# Substitutions in a nanobody against UPF0102 protein EPN37_09795

The surface covered by this nanobody centered on a helix near the N-terminus of its target, UPF0102 protein EPN37_09795 from a Chitinophagaceae bacterium. The helix mixed aliphatic side chains with charged ones, and beside it lay strand residues and a lysine-rich loop. All effects on binding described here came from a structure prediction model, as did the structures, and none was measured in a laboratory.

Target sequence: MARHNDIGKVGEEIAAKHLQDKGFKILSRNWRIEKWEVDIIAEDNEERIFVEVKTRFSEDYGNPADAVTKKKQRYLISAANLYANQNNYEGKMRFDVVCVYLEKGKKAIVEHIEEAFY

Starting nanobody: QVQLQESGGGLVQAGGSLRLSCAASGRDSNIFAMGWFRQAPGKEREFVAAIILDYEITYDADSVKGRFAISRDNAKNTVYLQMNSLKPEDTAVYYCAAGQGGSSLGFGRGLDYWGQGTQVTVSS

Modelled complex:
């Protein structure tokens, strides 16, 4: 039970490390206000980047890495606007997806989709 | 309580190799992950590599990717860091760390166990 939750947290940690390695500044992780959640909020130069992390574990053979649904896209855009309003941010906003693929006995694989939607 | 003991540090020429070991002792069967961090003089401690023990899933920092490899002993709570193609910029004190279930390396909470550190010095 607890170990399944731990695997999800591993995926988010790996995504954060990936972003830091690319030179992104991590501003917030697991940002939450009321019902709104964003996995990672980062900054690169003049952009505020809102990141959705998707984690796949090897037991899910045959399942495709899913695109973020239109419903989830609208949700994330709304959360970003709330964040911007509360932080008086008026700069450019960008939405990225980081897919983390985990397999027992293997090195984790990260796929970073920049500007995944708008 | 868990105690972590690093070994294998030392002085090595650039281009050389070292293998660090970290043995976990004490009565705590809940160690979920172990990893390595390093701190060079005047710099903040940085992540090097991690392994999720039961799954043997690994991840390493871009700065050491392709040169360092983390692994574990199949029968023990012992992890290794194989360090190849060493560069002077790898000079640092290397710390082993361990996290219990519900934690991840880099969050801070749940990384309650740290070793004393082992010095690695890479000469040019």
């Amino acid at each position: 039970m607890a170990r399944h939750n731990d695997i999800g947290k591993v995926g988010e940690e790996i995504a954060a490390k990936h972003l830091q390695d690319k030179g992104f500044k991590i501003l917030s992780r697991n940002w939450r206000i009321e019902k709104w959640e964003v996995d990672i909020i980062a900054e690169d130069n003049e952009e505020r980047i809102f990141v959705e992390v998707k984690t796949r574990f090897s037991e899910d053979y045959g399942n495709p890495a899913d695109a973020v649904t239109k419903k989830k896209q609208r949700y994330l855009i709304s959360a970003a606007n709330l964040y911007a309003n509360q932080n008086n941010y008026e700069g450019k906003m960008r939405f990225d997806v980081v897919c983390v693929y985990l397999e027992k006995g293997k090195k984790a694989i990260v796929e970073h989709i920049e500007e995944a939607f708008y | 309580q868990v105690q972590l003991q690093e070994s294998g540090g030392g002085l090595v020429q650039a281009g050389g190799s070292l293998r660090l070991s970290c043995a976990a002792s004490g009565r705590d069967s809940n160690i979920f992950a172990m990893g390595w961090f390093r701190q060079a003089p005047g710099k903040e401690r940085e992540f090097v590599a991690a392994i999720i023990l039961d799954y043997e899933i690994t991840y390493d920092a871009d700065s050491v990717k392709g040169r360092f490899a983390i692994s574990r002993d199949n029968a023990k709570n012992t992890v290794y860091l194989q360090m190849n193609s060493l560069k002077p910029e790898d000079t640092a004190v290397y710390y082993c760390a361990a996290g219990q279930g519900g934690s991840s390396l880099g969050f801070g909470r749940g990384l309650d166990y740290w070793g004393q550190g082992t010095q690695v010095t890479v000469s040019s």

Residues were numbered sequentially along each chain, without an antibody numbering scheme. At the start, CDR2 supplied much of the interface: binder Ile52 and Tyr59 lay against the helix, while binder Tyr55 and Thr58 formed backbone hydrogen bonds with the lysine-rich loop. Each trial made substitutions in the best binder so far, called the parent, and was compared with it.

## Trial 1: Leucine in place of Tyr55

Tyr55 in CDR2 rested against target Ile7 and Phe57, and its backbone bonded to that of target Gly105. The leucine variant outperformed the parent in silico and replaced it. Leucine gave up Ile7 but kept Phe57 and the backbone bond, while binder Phe107 gained contact with target Ile14. A smaller hydrophobic side chain apparently sufficed here.

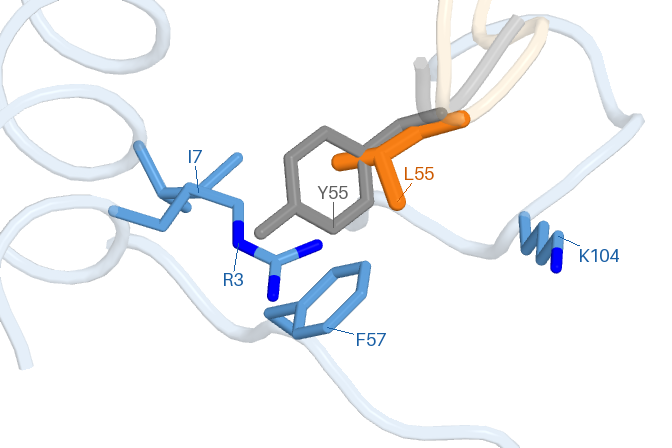
Leucine (orange) in place of Tyr55 (gray), with target Arg3, Ile7, Phe57 and Lys104 in blue. Each close-up shows one of several predicted models, with close polar atoms joined by dashes; the description keeps to bonds found in a majority of the models.

## Trial 2: Alanine in place of Leu105

In CDR3, Leu105 covered target Val10 and Ile14. Alanine was predicted to destabilize the complex and was not kept. It only grazed target Lys9, and binder Phe107 lost target Lys17, although binder Arg109 reached target Arg29. A methyl group was probably too short to cover the helix's hydrophobic patch.

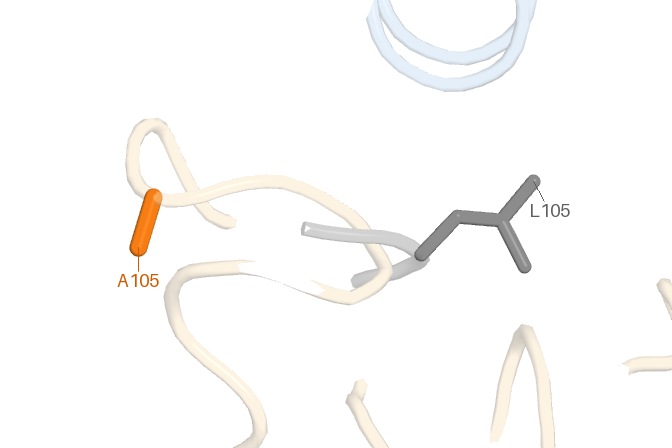
Alanine in place of Leu105, with the parent overlaid on the new pose and no target residue near enough to draw.

## Trial 3: Leucine in place of Gly102, alanine in place of Leu105

The backbone of binder Gly102 hydrogen-bonded to target Asp6, and binder Leu105 lay on target Val10 and Ile14. This pair underperformed the parent by a wide margin in silico and was dropped. The variant could not be placed reliably on the target. Bulk at the glycine position may have compounded the loss of Leu105.

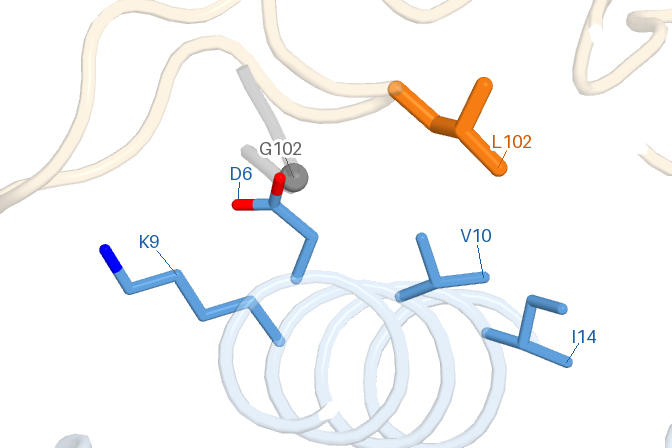
Leucine in place of Gly102, overlaid on the parent's pose beside target Asp6, Lys9, Val10 and Ile14.

## Trial 4: Tyrosine in place of Ile52, leucine in place of Ser104

Ile52 in CDR2 touched target Val10, whereas Ser104 in CDR3 had no lasting partner. Together the substitutions were predicted to stabilize the complex, and both were carried forward.

In a shifted pose, Tyr52 contacted target Val10 and Ile14 and hydrogen-bonded to Glu13, while binder Leu104 found no consistent contact. Binder Gly102 and Leu105 also engaged Glu13, and binder Tyr59 bonded to target Asp21. Binder Phe32 left target Asp6 and Val10, and binder Leu55 left target Phe57. A ring tipped with a hydroxyl plausibly suited this partly hydrophobic, partly charged helix, but neither substitution was tested alone.

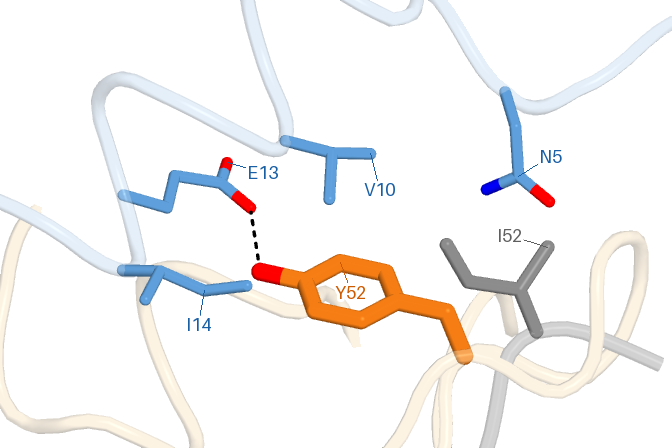
Tyrosine in place of Ile52, with target Asn5, Val10, Glu13 and Ile14.

## Trial 5: Leucine in place of Gly102

Binder Gly102 now made its backbone hydrogen bond to target Glu13. Leucine underperformed in silico, so glycine stayed. The new side chain merely brushed Glu13, and the pose moved. Binder Tyr52 lost its Glu13 bond and Ile14 contact, and binder Tyr59 its bond to target Asp21, though binder Phe32 regained target Asp6 and Val10. Glycine's small size or flexibility probably let CDR3 sit close to the helix.

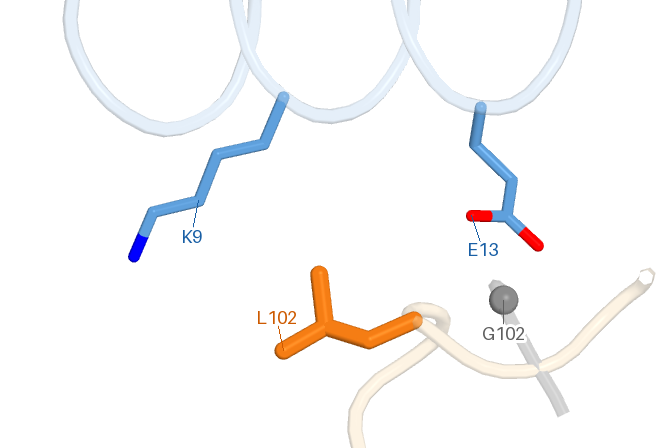
Leucine in place of Gly102, near target Lys9 and Glu13.

## Trial 6: Serine in place of Asn30, alanine in place of Leu105

Asn30 in CDR1 made no persistent contact, while binder Leu105 leaned on target Glu13 and Lys17. A large destabilization was predicted, and the parent stood. Serine likewise found no partner, alanine scarcely reached target Arg29, and binder Phe107 lost target Ala16 and Gln20. The weakened CDR3 packing resembled trial 2, although serine's share could not be separated.

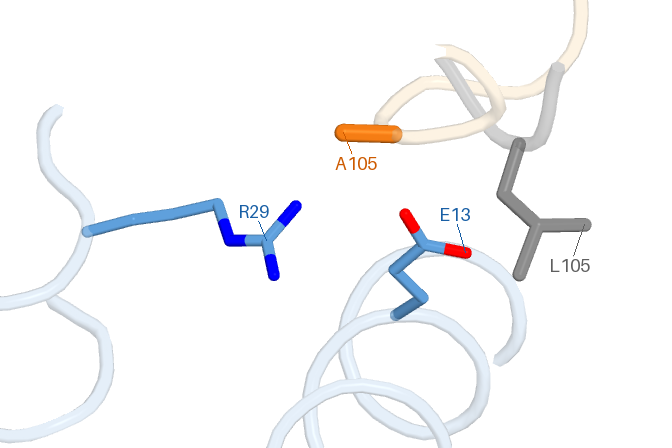
Alanine in place of Leu105, with the parent overlaid on the new pose near target Glu13 and Arg29.

## Trial 7: Glutamate in place of Phe32

Phe32 in CDR1 sat against His4 in the target's N-terminal loop. Glutamate outperformed it in silico, giving a new parent. The carboxylate formed salt bridges with target Arg3 and Lys9. Binder Ile31 gained a backbone bond to Arg3, and binder Tyr52 and Leu53 reached target Asn5 and Ala2, respectively. Pairing with these basic residues seemingly outweighed any repulsion from nearby target Glu13.

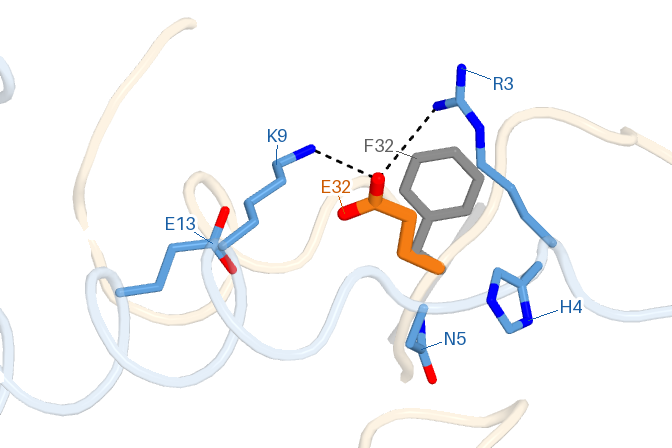
Glutamate in place of Phe32, among target Arg3, His4, Asn5, Lys9 and Glu13.

## Trial 8: Alanine in place of Leu105

In this parent, Leu105 spanned target Glu13, Ile14 and Lys17. The substitution was predicted to destabilize the complex and was discarded. Alanine made a backbone hydrogen bond to target Gln20, but the leucine's packing vanished, and binder Phe107 lost target Ala16 and Lys17. Leucine probably both covered the helix and helped position Phe107.

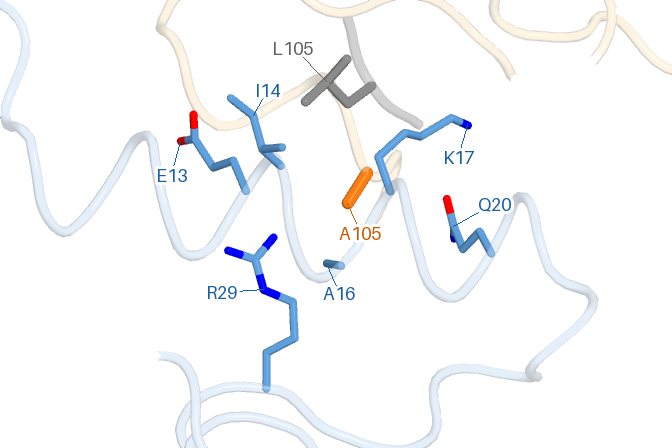
Alanine in place of Leu105, with target residues including Glu13, Ile14, Lys17 and Gln20.

## Trial 9: Aspartate in place of Glu56

Glu56 in CDR2 only skimmed target Gly105 and Lys106. Predicted stability was essentially unchanged, and glutamate was retained. Aspartate skimmed the same residues, while binder Leu55 traded packing against target Asn5 for Lys104. Side-chain length seemed to matter little at this peripheral site.

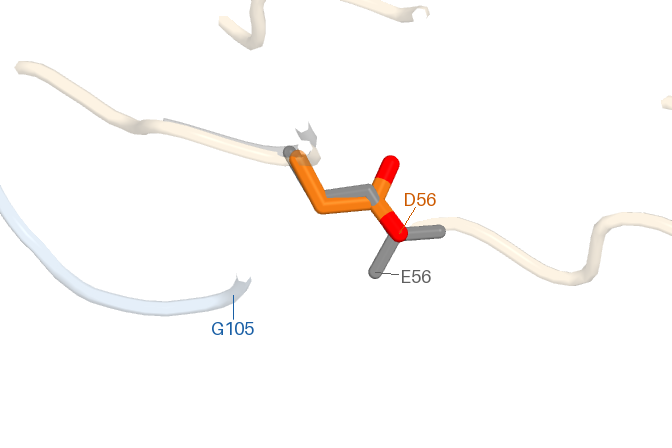
Aspartate in place of Glu56, beside target Gly105.

## Trial 10: Valine in place of Met34

Met34 in CDR1 had no sustained contact with the target. In silico, valine underperformed the parent and was set aside. It had no such contact either, yet target Arg3 lost its salt bridge with binder Glu32 and its backbone bond with binder Ile31. This position usually faces a nanobody's core, so methionine may have supported the shape of CDR1.

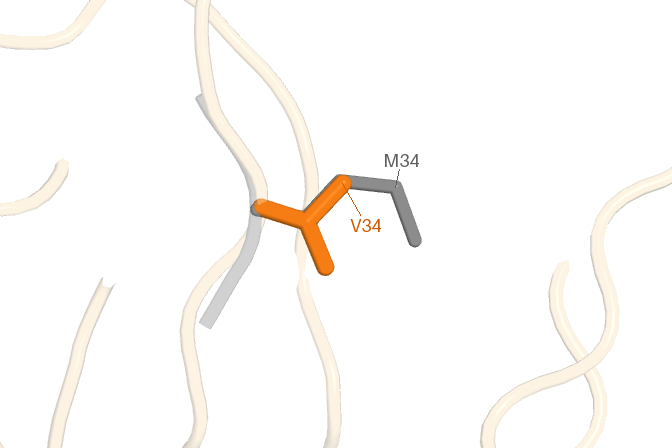
Valine in place of Met34, with no target residue close enough to show.

## Trial 11: Valine in place of Ile57

Ile57 in CDR2 rested on Leu102 in a target strand. Valine roughly matched the parent in silico and was not adopted. It contacted target Leu102 and Ala108, while binder Leu55 gained target Val10 but lost its backbone bond to target Gly105. Either branched aliphatic residue appeared adequate.

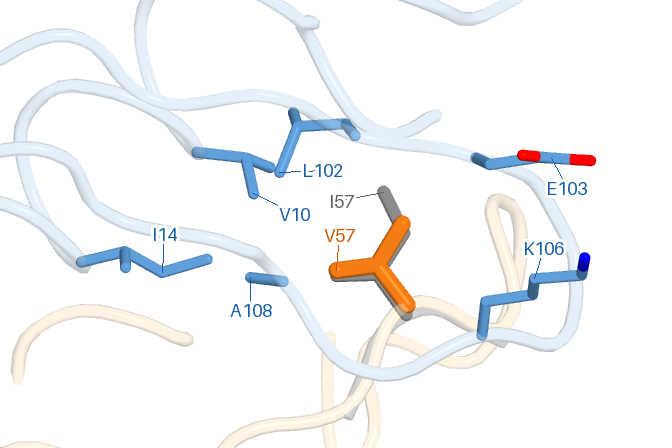
Valine in place of Ile57, with target residues including Val10, Ile14, Leu102 and Ala108.

## Trial 12: Alanine in place of Leu55, threonine in place of Ile57

Binder Leu55 contacted target Asn5, Ile7 and Phe57, with backbone bonds to Asn5 and Gly105, and binder Ile57 met target Leu102. The pair was predicted to destabilize the complex severely and was rejected. No dependable pose emerged. Shrinking one side chain and making the other polar probably stripped too much hydrophobic surface from CDR2, though their separate effects remained unknown.

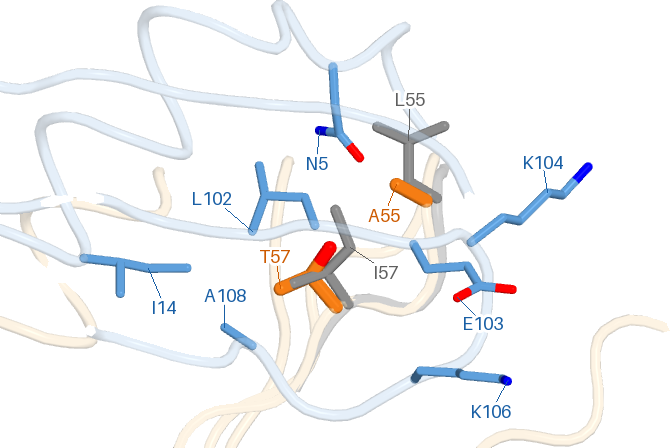
Alanine in place of Leu55 and threonine in place of Ile57, overlaid on the parent's pose near target residues including Asn5, Ile14 and Leu102.

## Trial 13: Leucine in place of Asn30

Binder Asn30 now made glancing contact with target Arg3. Leucine performed about as well in silico, leaving the parent in place. Its contact was just as faint, suggesting that a hydrophobic group had little to cover there.

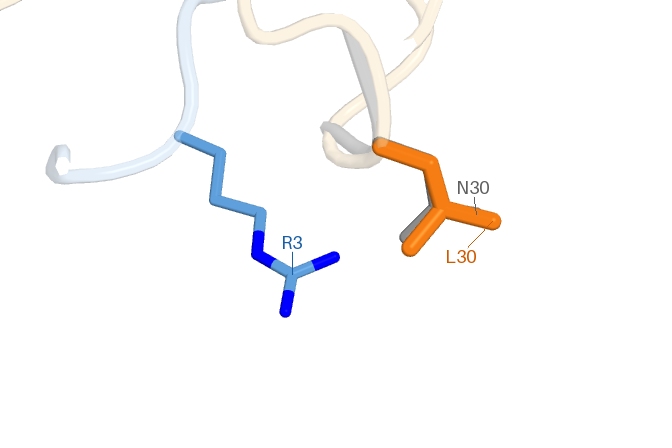
Leucine in place of Asn30, near target Arg3.

## Trial 14: Threonine in place of Asn30

The same asparagine, at the fringe of target Arg3, became a small, branched polar residue. No appreciable change in stability was predicted, and asparagine stayed. Threonine also just grazed Arg3, consistent with a tolerant position at the rim.

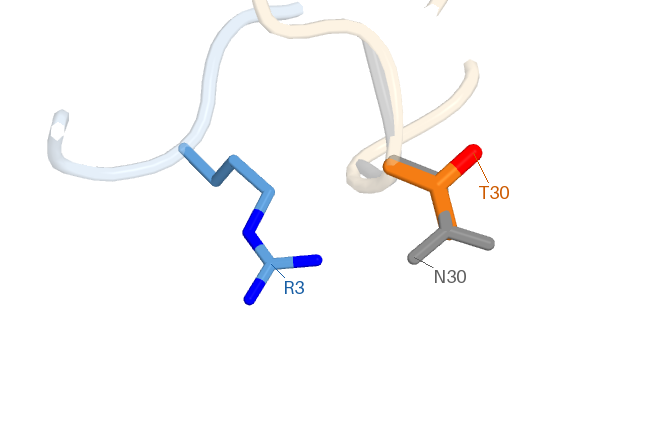
Threonine in place of Asn30, near target Arg3.

## Trial 15: Serine in place of Asp54

Asp54 in CDR2 lay against target His4 and Asn5 and hydrogen-bonded to both. The variant was about level with the parent in silico and was not carried forward. Serine preserved these contacts except the bond to the backbone of Asn5, while binder Glu32 gained a backbone bond to that residue. Hydrogen bonding probably mattered more here than charge.

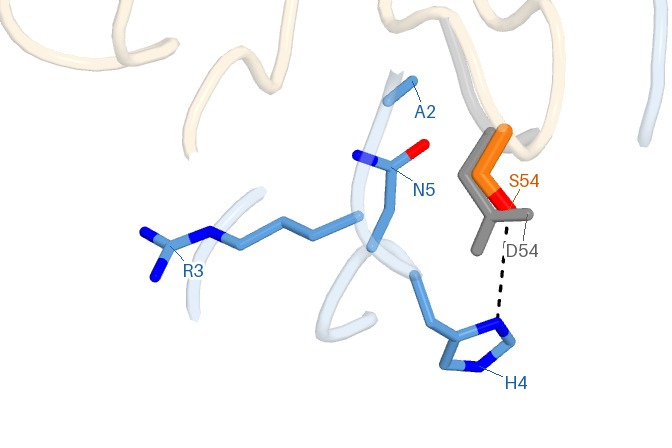
Serine in place of Asp54, with target Ala2, Arg3, His4 and Asn5.

## Trial 16: Glutamate in place of Gln100, alanine in place of Leu105

Gln100 in CDR3 lightly touched target Arg3 and Lys9, while binder Leu105 covered target Glu13, Ile14 and Lys17. The variant greatly underperformed in silico and was dropped. Its placement was too uncertain for contacts to explain the result. Alanine alone had been unfavorable in trial 8, and adding an acid near the basic residues brought no rescue.

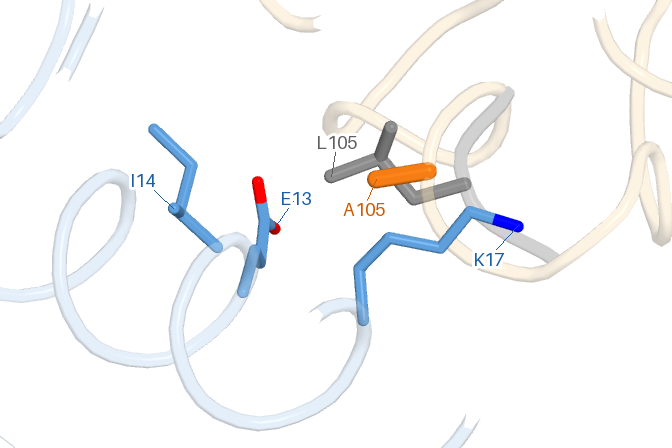
Alanine in place of Leu105, overlaid on the parent's pose with target Glu13, Ile14 and Lys17.

## Trial 17: Leucine in place of Phe107

Phe107 in CDR3 nestled against target Ala16, Lys17, Gln20 and Arg29. Leucine left predicted stability much the same, so phenylalanine remained. The new side chain exchanged target Lys17 for Glu13 and kept the other contacts, suggesting that hydrophobic bulk served without an aromatic ring.

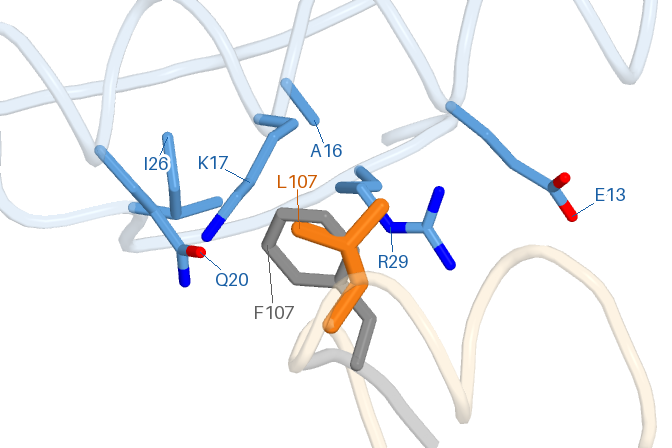
Leucine in place of Phe107, with target Glu13, Ala16, Lys17, Gln20, Ile26 and Arg29.

## The resulting design

The best design was the variant from trial 7, carrying glutamate in place of Phe32, tyrosine in place of Ile52, and leucine in place of both Tyr55 and Ser104. It far outperformed the starting nanobody in silico, and its interface was predicted with confidence.

Final nanobody: QVQLQESGGGLVQAGGSLRLSCAASGRDSNIEAMGWFRQAPGKEREFVAAIYLDLEITYDADSVKGRFAISRDNAKNTVYLQMNSLKPEDTAVYYCAAGQGGSLLGFGRGLDYWGQGTQVTVSS

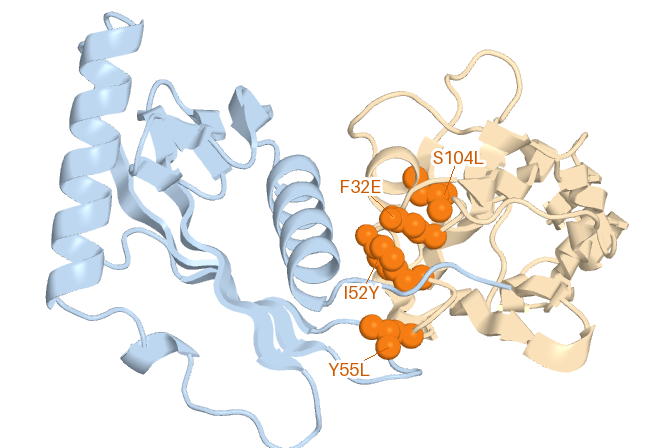
The whole final complex, with the target pale blue, the binder pale orange and the side chains that differ from the start as orange spheres.

## What the predictions favored at this target

Along the target helix, the predictions favored sizable hydrophobic side chains: leucine at binder position 105 and phenylalanine or leucine at 107. Binder Tyr52 and Tyr59 combined packing with hydrogen bonds to target Glu13 and Asp21, although Tyr52 arrived together with Leu104 and Tyr59 was never varied.

Near the target's N-terminus, they favored glutamate at binder position 32, facing target Arg3 and Lys9, and accepted aspartate or serine at binder position 54. Toward the strands and lysine-rich loop, they favored leucine at binder position 55 and isoleucine or valine at 57. There, binder Thr58 supplied backbone bonds and binder Asp60 a salt bridge to target Lys107, neither tested by substitution. Binder positions 30 and 56 tolerated the single substitutions tried.

The changes to avoid, according to the predictions, were trimming binder Leu105 to alanine, enlarging Gly102 to leucine, reducing hydrophobic bulk at 55 and 57 together, and putting valine in place of Met34, which appeared to support the interface from behind.